# Designing a nanobody against a DUF952 protein

The target was a DUF952 domain-containing protein from Nitriliruptor, and the binder was a nanobody (VHH).

Target sequence: MLVEQPVTPILHIAVATEWEAAGSSYAPPAFTEDGFVHCSAPHQIATVADARFAGREDLVVLTIDSTRLTAPVVWEDLADEGQQFPHVYGPIDRTAVLEARPYRPGPDGRFPRPL

Starting nanobody: QVQLVESGGGLVQVGGSLRLSCVVSGSIDIIYRMGWYRQAPGKRREMVADIAISGSTNYAGSVKGRFTISRDNAKKTSYLQMNNVKPEDTGVYYCRLPGPETYWGQGTQVTVSS

Backbone model:
Amino acid sequence: MLVEQPVTPILHIAVATEWEAAGSSYAPPAFTEDGFVHCSAPHQIATVADARFAGREDLVVLTIDSTRLTAPVVWEDLADEGQQFPHVYGPIDRTAVLEARPYRPGPDGRFPRPL
Amino acid sequence: QVQLVESGGGLVQVGGSLRLSCVVSGSIDIIYRMGWYRQAPGKRREMVADIAISGSTNYAGSVKGRFTISRDNAKKTSYLQMNNVKPEDTGVYYCRLPGPETYWGQGTQVTVSS
Repeated sequence: MLVEQPVTPILHIAVATEWEAAGSSYAPPAFTEDGFVHCSAPHQIATVADARFAGREDLVVLTIDSTRLTAPVVWEDLADEGQQFPHVYGPIDRTAVLEARPYRPGPDGRFPRPL
Repeated sequence: QVQLVESGGGLVQVGGSLRLSCVVSGSIDIIYRMGWYRQAPGKRREMVADIAISGSTNYAGSVKGRFTISRDNAKKTSYLQMNNVKPEDTGVYYCRLPGPETYWGQGTQVTVSS
């Protein structure tokens, strides 16, 4: 029996209806303006959610296996904030998405870490 | 096969204004983001401003309210309007296209004199 090293996934916060409407590949509306899909490491995503999606209850978090992506993943700090985020320079193939879970604030109004 | 050419650098007095331009040429259809960075002697290259194709902007705290980035998508050009310049704005200013292949210009010197 082989034990494979776990691959740390990258995460994306999507509007549930936009994710459900996507075909074989997904890109949020911002992709056409930014040229990449905004993603997060597991330790980054709750802070991103609190900052950008406060009070939203119509979201899903996508767990993405970056090794299945055909588009390049670039870890970069475009805003020079002192930390890098994974940016996917192309649409997300559904085959790279390991799961999509509803993602909403907890009772304190803050988003929990999903991983 | 993508070239970035900065222009507009030079000597400017404290409190003065200067406008930098970056023209992108070569085989590139869509420029999603354009950035300006600077490097003072002995310091790391730091972000100054960037602008998305949508017009959305981001600024370093040290230049916010004094510098304005803009772009002309038809000319594949970004501009950095530098107002109320300070001695700490002295450095080489670089244009950047981020992405899987990152492109940099060769830089243009800005020197703020008292």

The target site comprised helical residues F31, T32, E33 and D34, strand residues V74 and E76, and loop residues G35, F36, P72, D77, L78, D80 and Y89. Numbering ran sequentially along each chain, not by an antibody scheme. Every structure and binding outcome here came from computation rather than experiment. Each variant was compared with the baseline, the best design up to that point.

## Positions across the binding loops

The predicted outcome for R33Y, in the binder's CDR1, was a loss against the starting design. An aromatic ring replaced a positive charge, but neither design could be placed reliably on the target, so no contact explained the result.

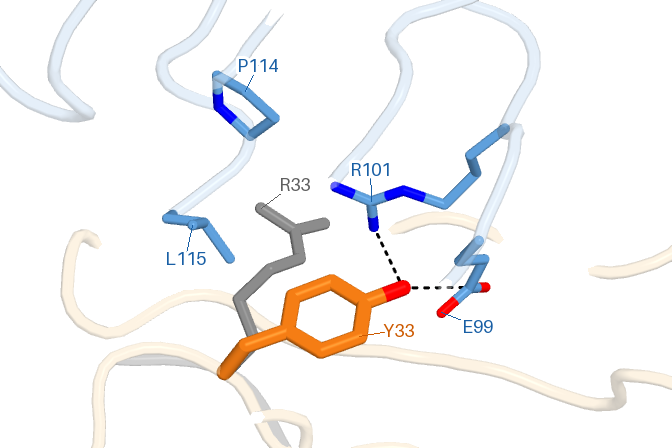
R33Y near target E99, R101, P114 and L115, with the old binder overlaid on the new pose (old side chain gray, new orange, target residues blue). In every panel, a dashed line is a polar contact in that particular model; some don't hold up in repeat predictions, and the text doesn't count them.

With P98S, in CDR3, modelled binding deteriorated. Serine generally loosens a backbone that proline restrains, although the docking was too uncertain to support a specific cause.

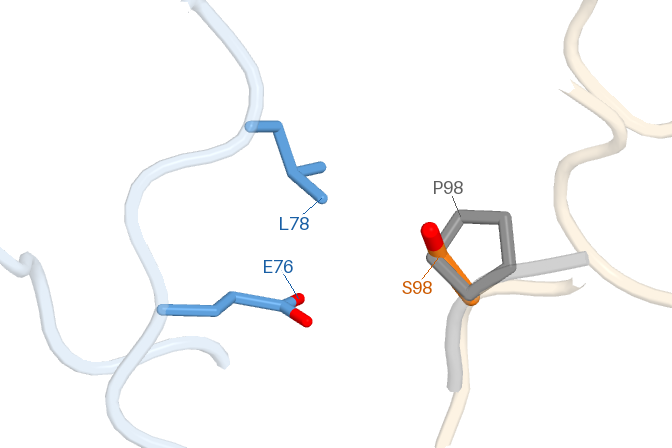
P98S beside target E76 and L78.

The Y32E variant was predicted to bind more weakly than the baseline. It traded a CDR1 aromatic ring for a carboxylate, and no dependable binding arrangement emerged.

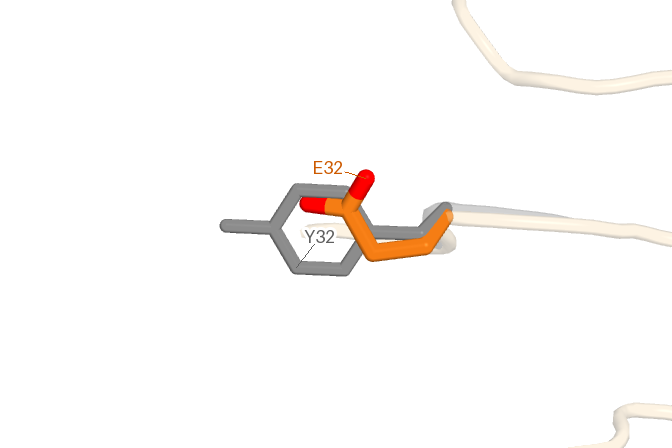
Y32E, with the old binder overlaid and no target residue close enough to draw.

For Y32M, the computed outcome was also a loss. A flexible, nonpolar side chain at the same position left the nanobody's placement unresolved.

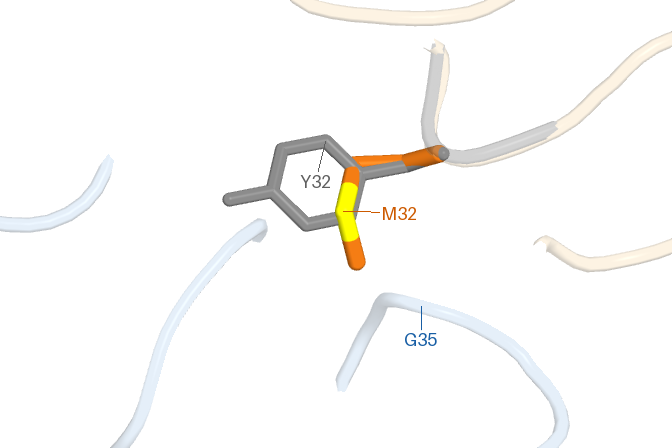
Y32M near target G35, with the old binder overlaid.

With P98L, predicted binding declined. Leucine offered CDR3 more hydrophobic surface, but like serine it removed the proline ring and yielded no trustworthy contacts.

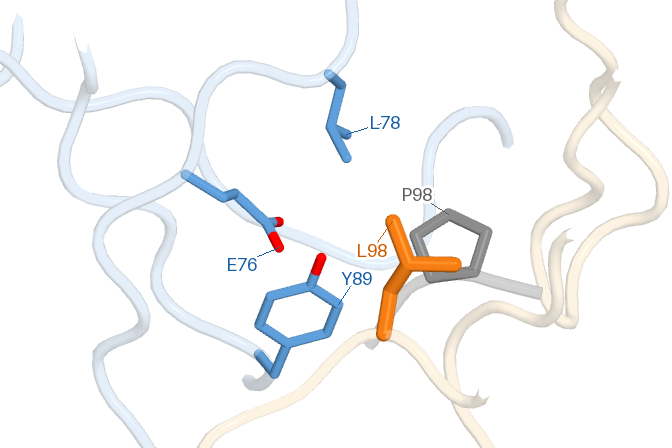
P98L beside target E76, L78 and Y89.

The Y32D variant was expected to bind more weakly, again with no settled orientation. Aspartate, glutamate and methionine had all fallen short of tyrosine, tentatively suggesting a role for its ring.

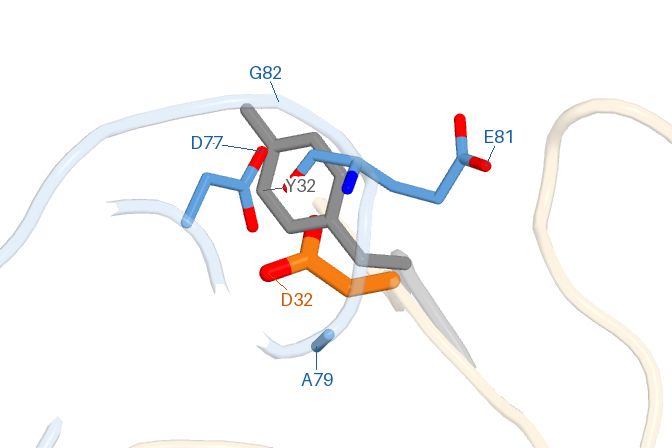
Y32D near target D77, A79, E81 and G82, with the old binder overlaid.

The predicted outcome for A52P, in CDR2, was a wash. This variant could be placed on the target, but its proline only grazed target E33 and D34. The change was not kept.

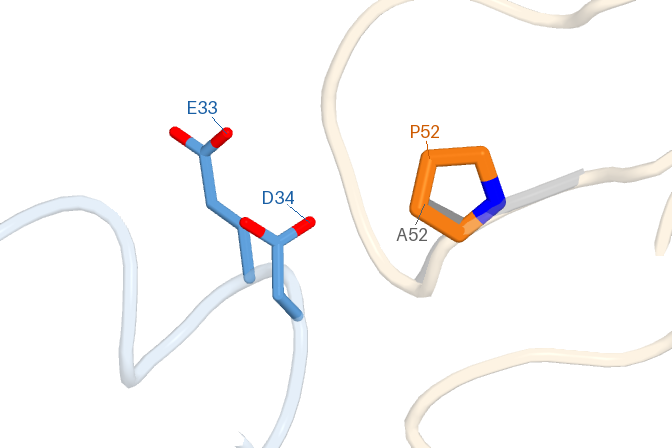
A52P beside target E33 and D34.

With G99D, computed binding worsened. Aspartate added bulk and negative charge to CDR3 and restricted its backbone, but the uncertain placement could not distinguish these effects.

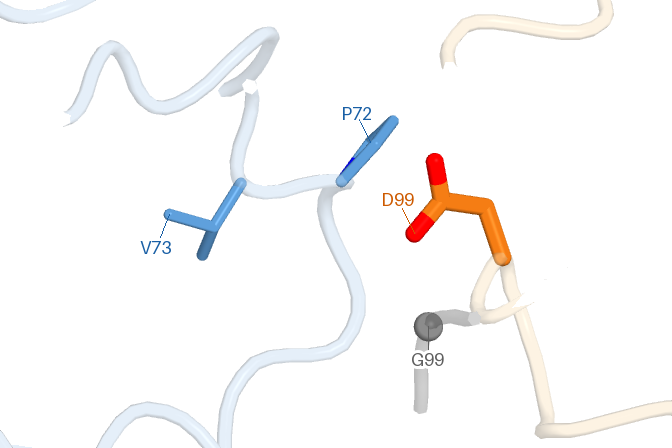
G99D near target P72 and V73, with the old binder overlaid.

The R33I variant was predicted to bind more weakly than the baseline, still the starting design. Like tyrosine, isoleucine removed a positive charge from CDR1 and gave no reliable contacts to interpret.

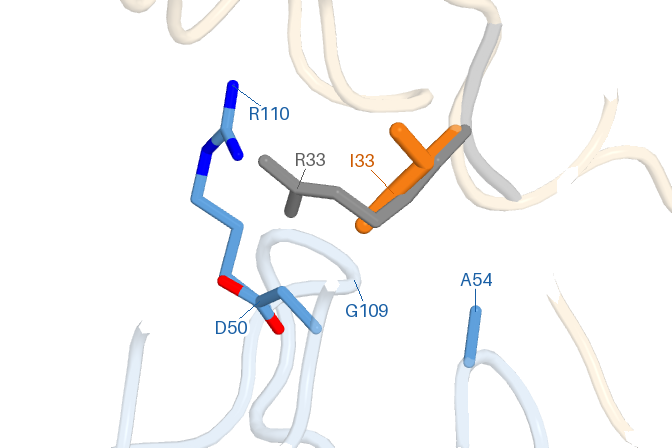
R33I near target D50, A54, G109 and R110, with the old binder overlaid.

The predicted outcome for S54L, in CDR2, was a large gain. The previously unsettled nanobody took a defined position, with L54 resting against target E33. Glutamate has nonpolar methylene groups beneath its charged tip, and leucine plausibly covered them better than a small, polar serine could. S54L became the baseline.

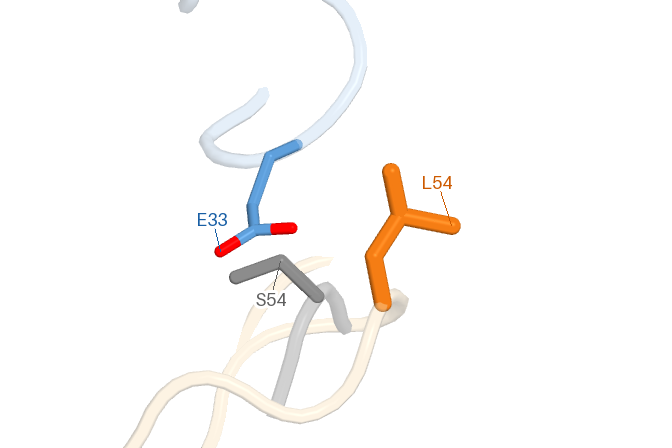
S54L beside target E33.

## CDR3 and CDR1

With T102Q, in CDR3, modelled binding improved. Threonine had made no consistent contact, whereas glutamine hydrogen-bonded to target E76, probably because its longer side chain brought an amide within reach. Nearby, the binder's G99 backbone gained hydrogen bonds to target E76 and Y89, and binder P100 settled against target V74. One change thus appeared to seat a whole stretch of loop, and the baseline became S54L+T102Q.

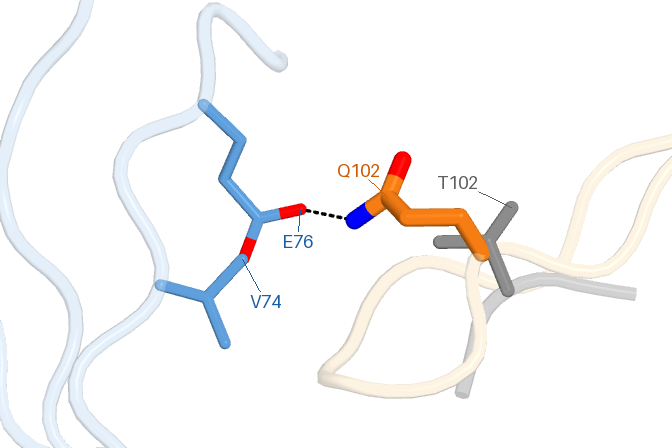
T102Q beside target V74 and E76.

The P98Q variant was predicted to bind far more weakly than this baseline. Proline had lain against target L78, and with glutamine the complex lost its defined arrangement. Since serine and even nonpolar leucine had also lost ground, proline's control of loop shape may have mattered alongside its hydrophobic contact.

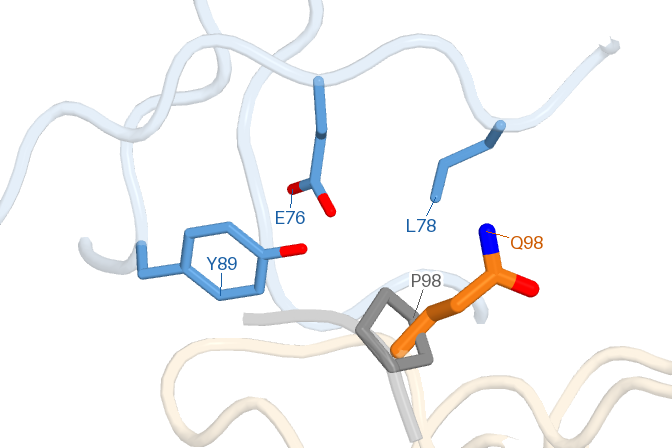
P98Q overlaid on the earlier pose, with target E76, L78 and Y89.

For R33T, the computed outcome was a large loss. The CDR1 arginine had pressed against target D34 and formed a salt bridge with it, while the threonine variant could not be docked convincingly. Threonine, isoleucine and tyrosine all lacked a positive charge, consistent with a need to complement that aspartate.

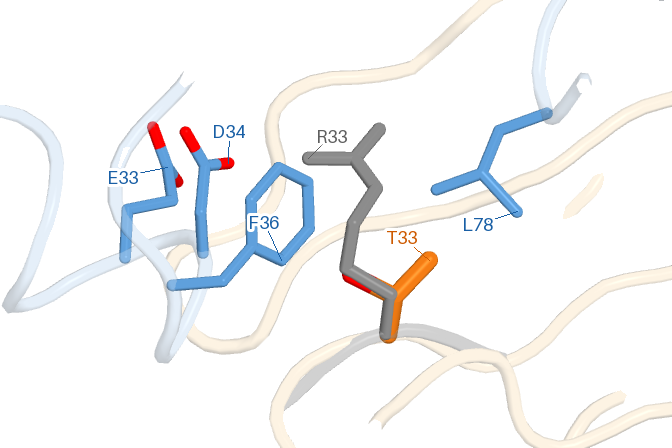
R33T overlaid on the earlier pose, with target E33, D34, F36 and L78.

With G99S, predicted binding deteriorated sharply. The glycine backbone had hydrogen-bonded to target E76 and Y89, but serine left the binding geometry in doubt. Even a small side chain may have crowded this close approach or disfavored the required backbone angles.

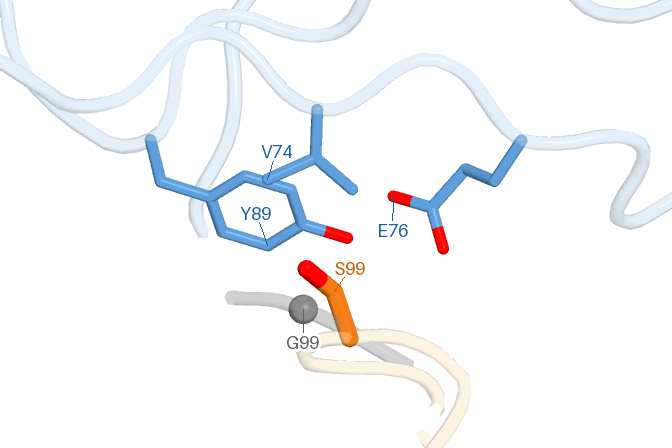
G99S overlaid on the earlier pose, with target V74, E76 and Y89.

The G99P variant was expected to bind far more weakly, and it too lacked a credible placement. Proline removed the backbone NH, the likely donor to target E76. Aspartate and serine had retained that NH and still lost, so a more general explanation was a need for glycine's small size or flexibility.

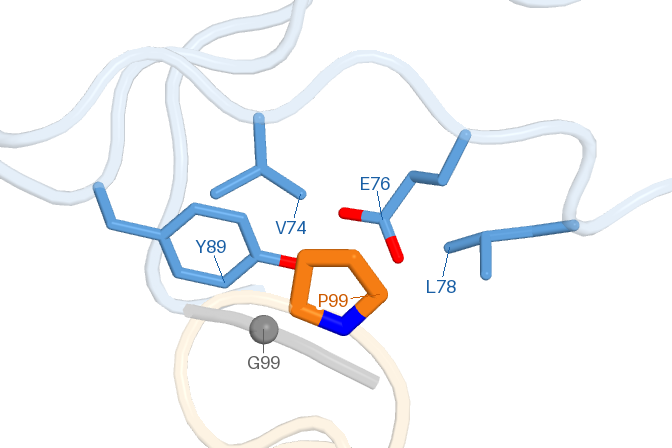
G99P overlaid on the earlier pose, with target V74, E76, L78 and Y89.

## CDR2 and the target helix

The predicted outcome for L54I was a large loss. In the baseline, L54 both leaned on target E33 and hydrogen-bonded to it through the backbone, while isoleucine kept only the packing. Binder Y32 also lost its packing against target T32, binder A52 its packing against target E33, and binder G99 its backbone bond to target E76. Isoleucine branches closer to the backbone than leucine, which may have distorted CDR2 and shifted the wider interface. Leucine stayed.

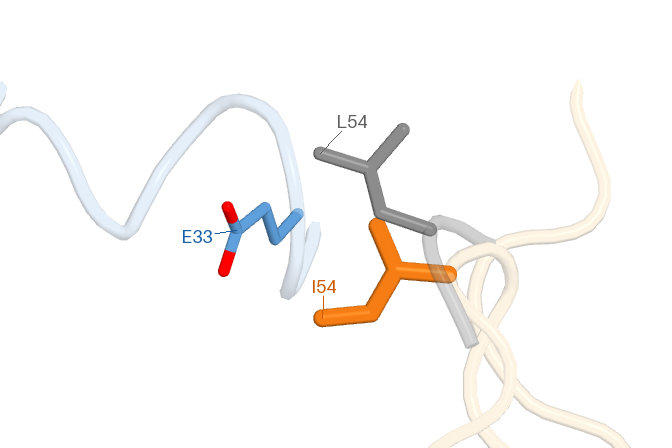
L54I beside target E33.

With A52G, modelled binding improved. Alanine had sat against target E33, whereas glycine hardly reached it, and binder S56 lost a hydrogen bond to the same residue. In exchange, the binder's I53 backbone gained hydrogen bonds to both the backbone and side chain of E33, and the binder's G55 backbone bonded to E33 as well. Removing a methyl group probably let the loop wrap the glutamate more closely, which the rigid proline tried in the starting design may not have allowed. A52G joined the baseline.

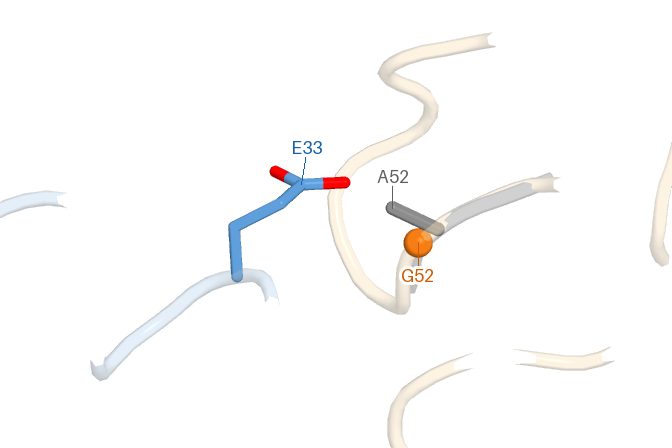
A52G beside target E33.

## The outer part of CDR1

The D29P variant was predicted to bind about as well as the baseline. Neither residue made a lasting target contact. Elsewhere, binder framework residue E46 no longer sat close to the like-charged target D80, but this brought no clear benefit, and the change was not kept.

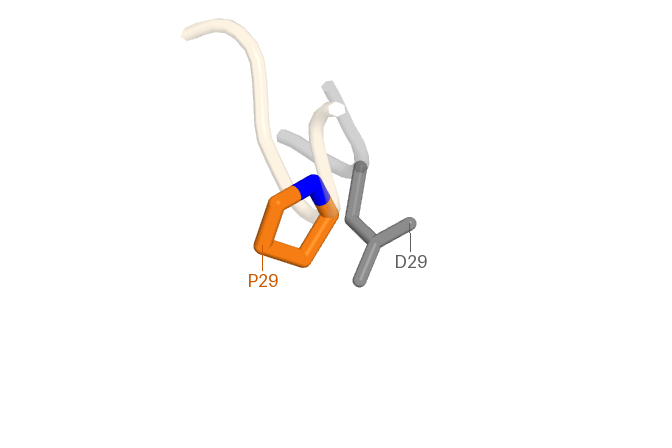
D29P, with no target residue close enough to draw.

## The whole interface

The best design was A52G+S54L+T102Q. Its predicted binding was far better than that of the start, although the modelled interface was only moderately certain.

Final nanobody: QVQLVESGGGLVQVGGSLRLSCVVSGSIDIIYRMGWYRQAPGKRREMVADIGILGSTNYAGSVKGRFTISRDNAKKTSYLQMNNVKPEDTGVYYCRLPGPEQYWGQGTQVTVSS

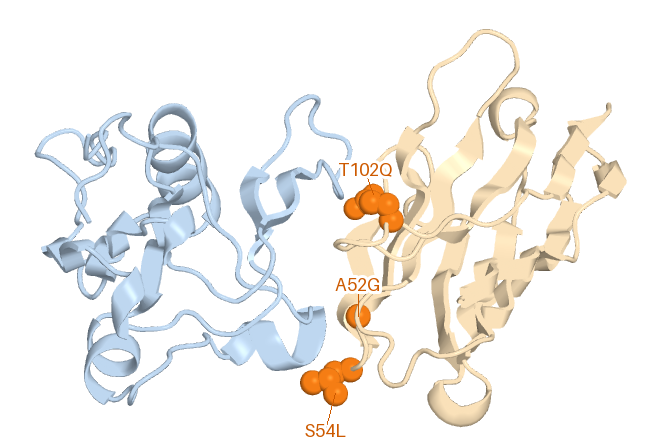
The final complex, with the target pale blue, the binder pale orange, and the changes A52G, S54L and T102Q as orange spheres.

The predictions favored a binder that met this acidic site largely through backbone hydrogen bonds. In CDR2, the backbone from I53 through S56 gathered around target E33, and the design fared best with glycine at 52 and leucine at 54. In CDR1, the preferred residues were a positive R33, paired with target D34, and an aromatic Y32, lying against target D34 and G35.

In CDR3, the predictions favored a rigid proline at 98 against target L78, glycine at 99 for backbone bonds to target E76 and Y89, and a long, polar glutamine at 102 to reach E76. Binder P100 covered target P72, V74 and Y89. In the framework, Y37 hydrogen-bonded to the backbone of target L78, and the M47 backbone to target D80, although neither these positions nor P100 were varied.

The changes to avoid, by these predictions, were removing the binder's charge at 33 or its rings at 32 and 98, adding a side chain at 99, and exchanging leucine for β-branched isoleucine at 54.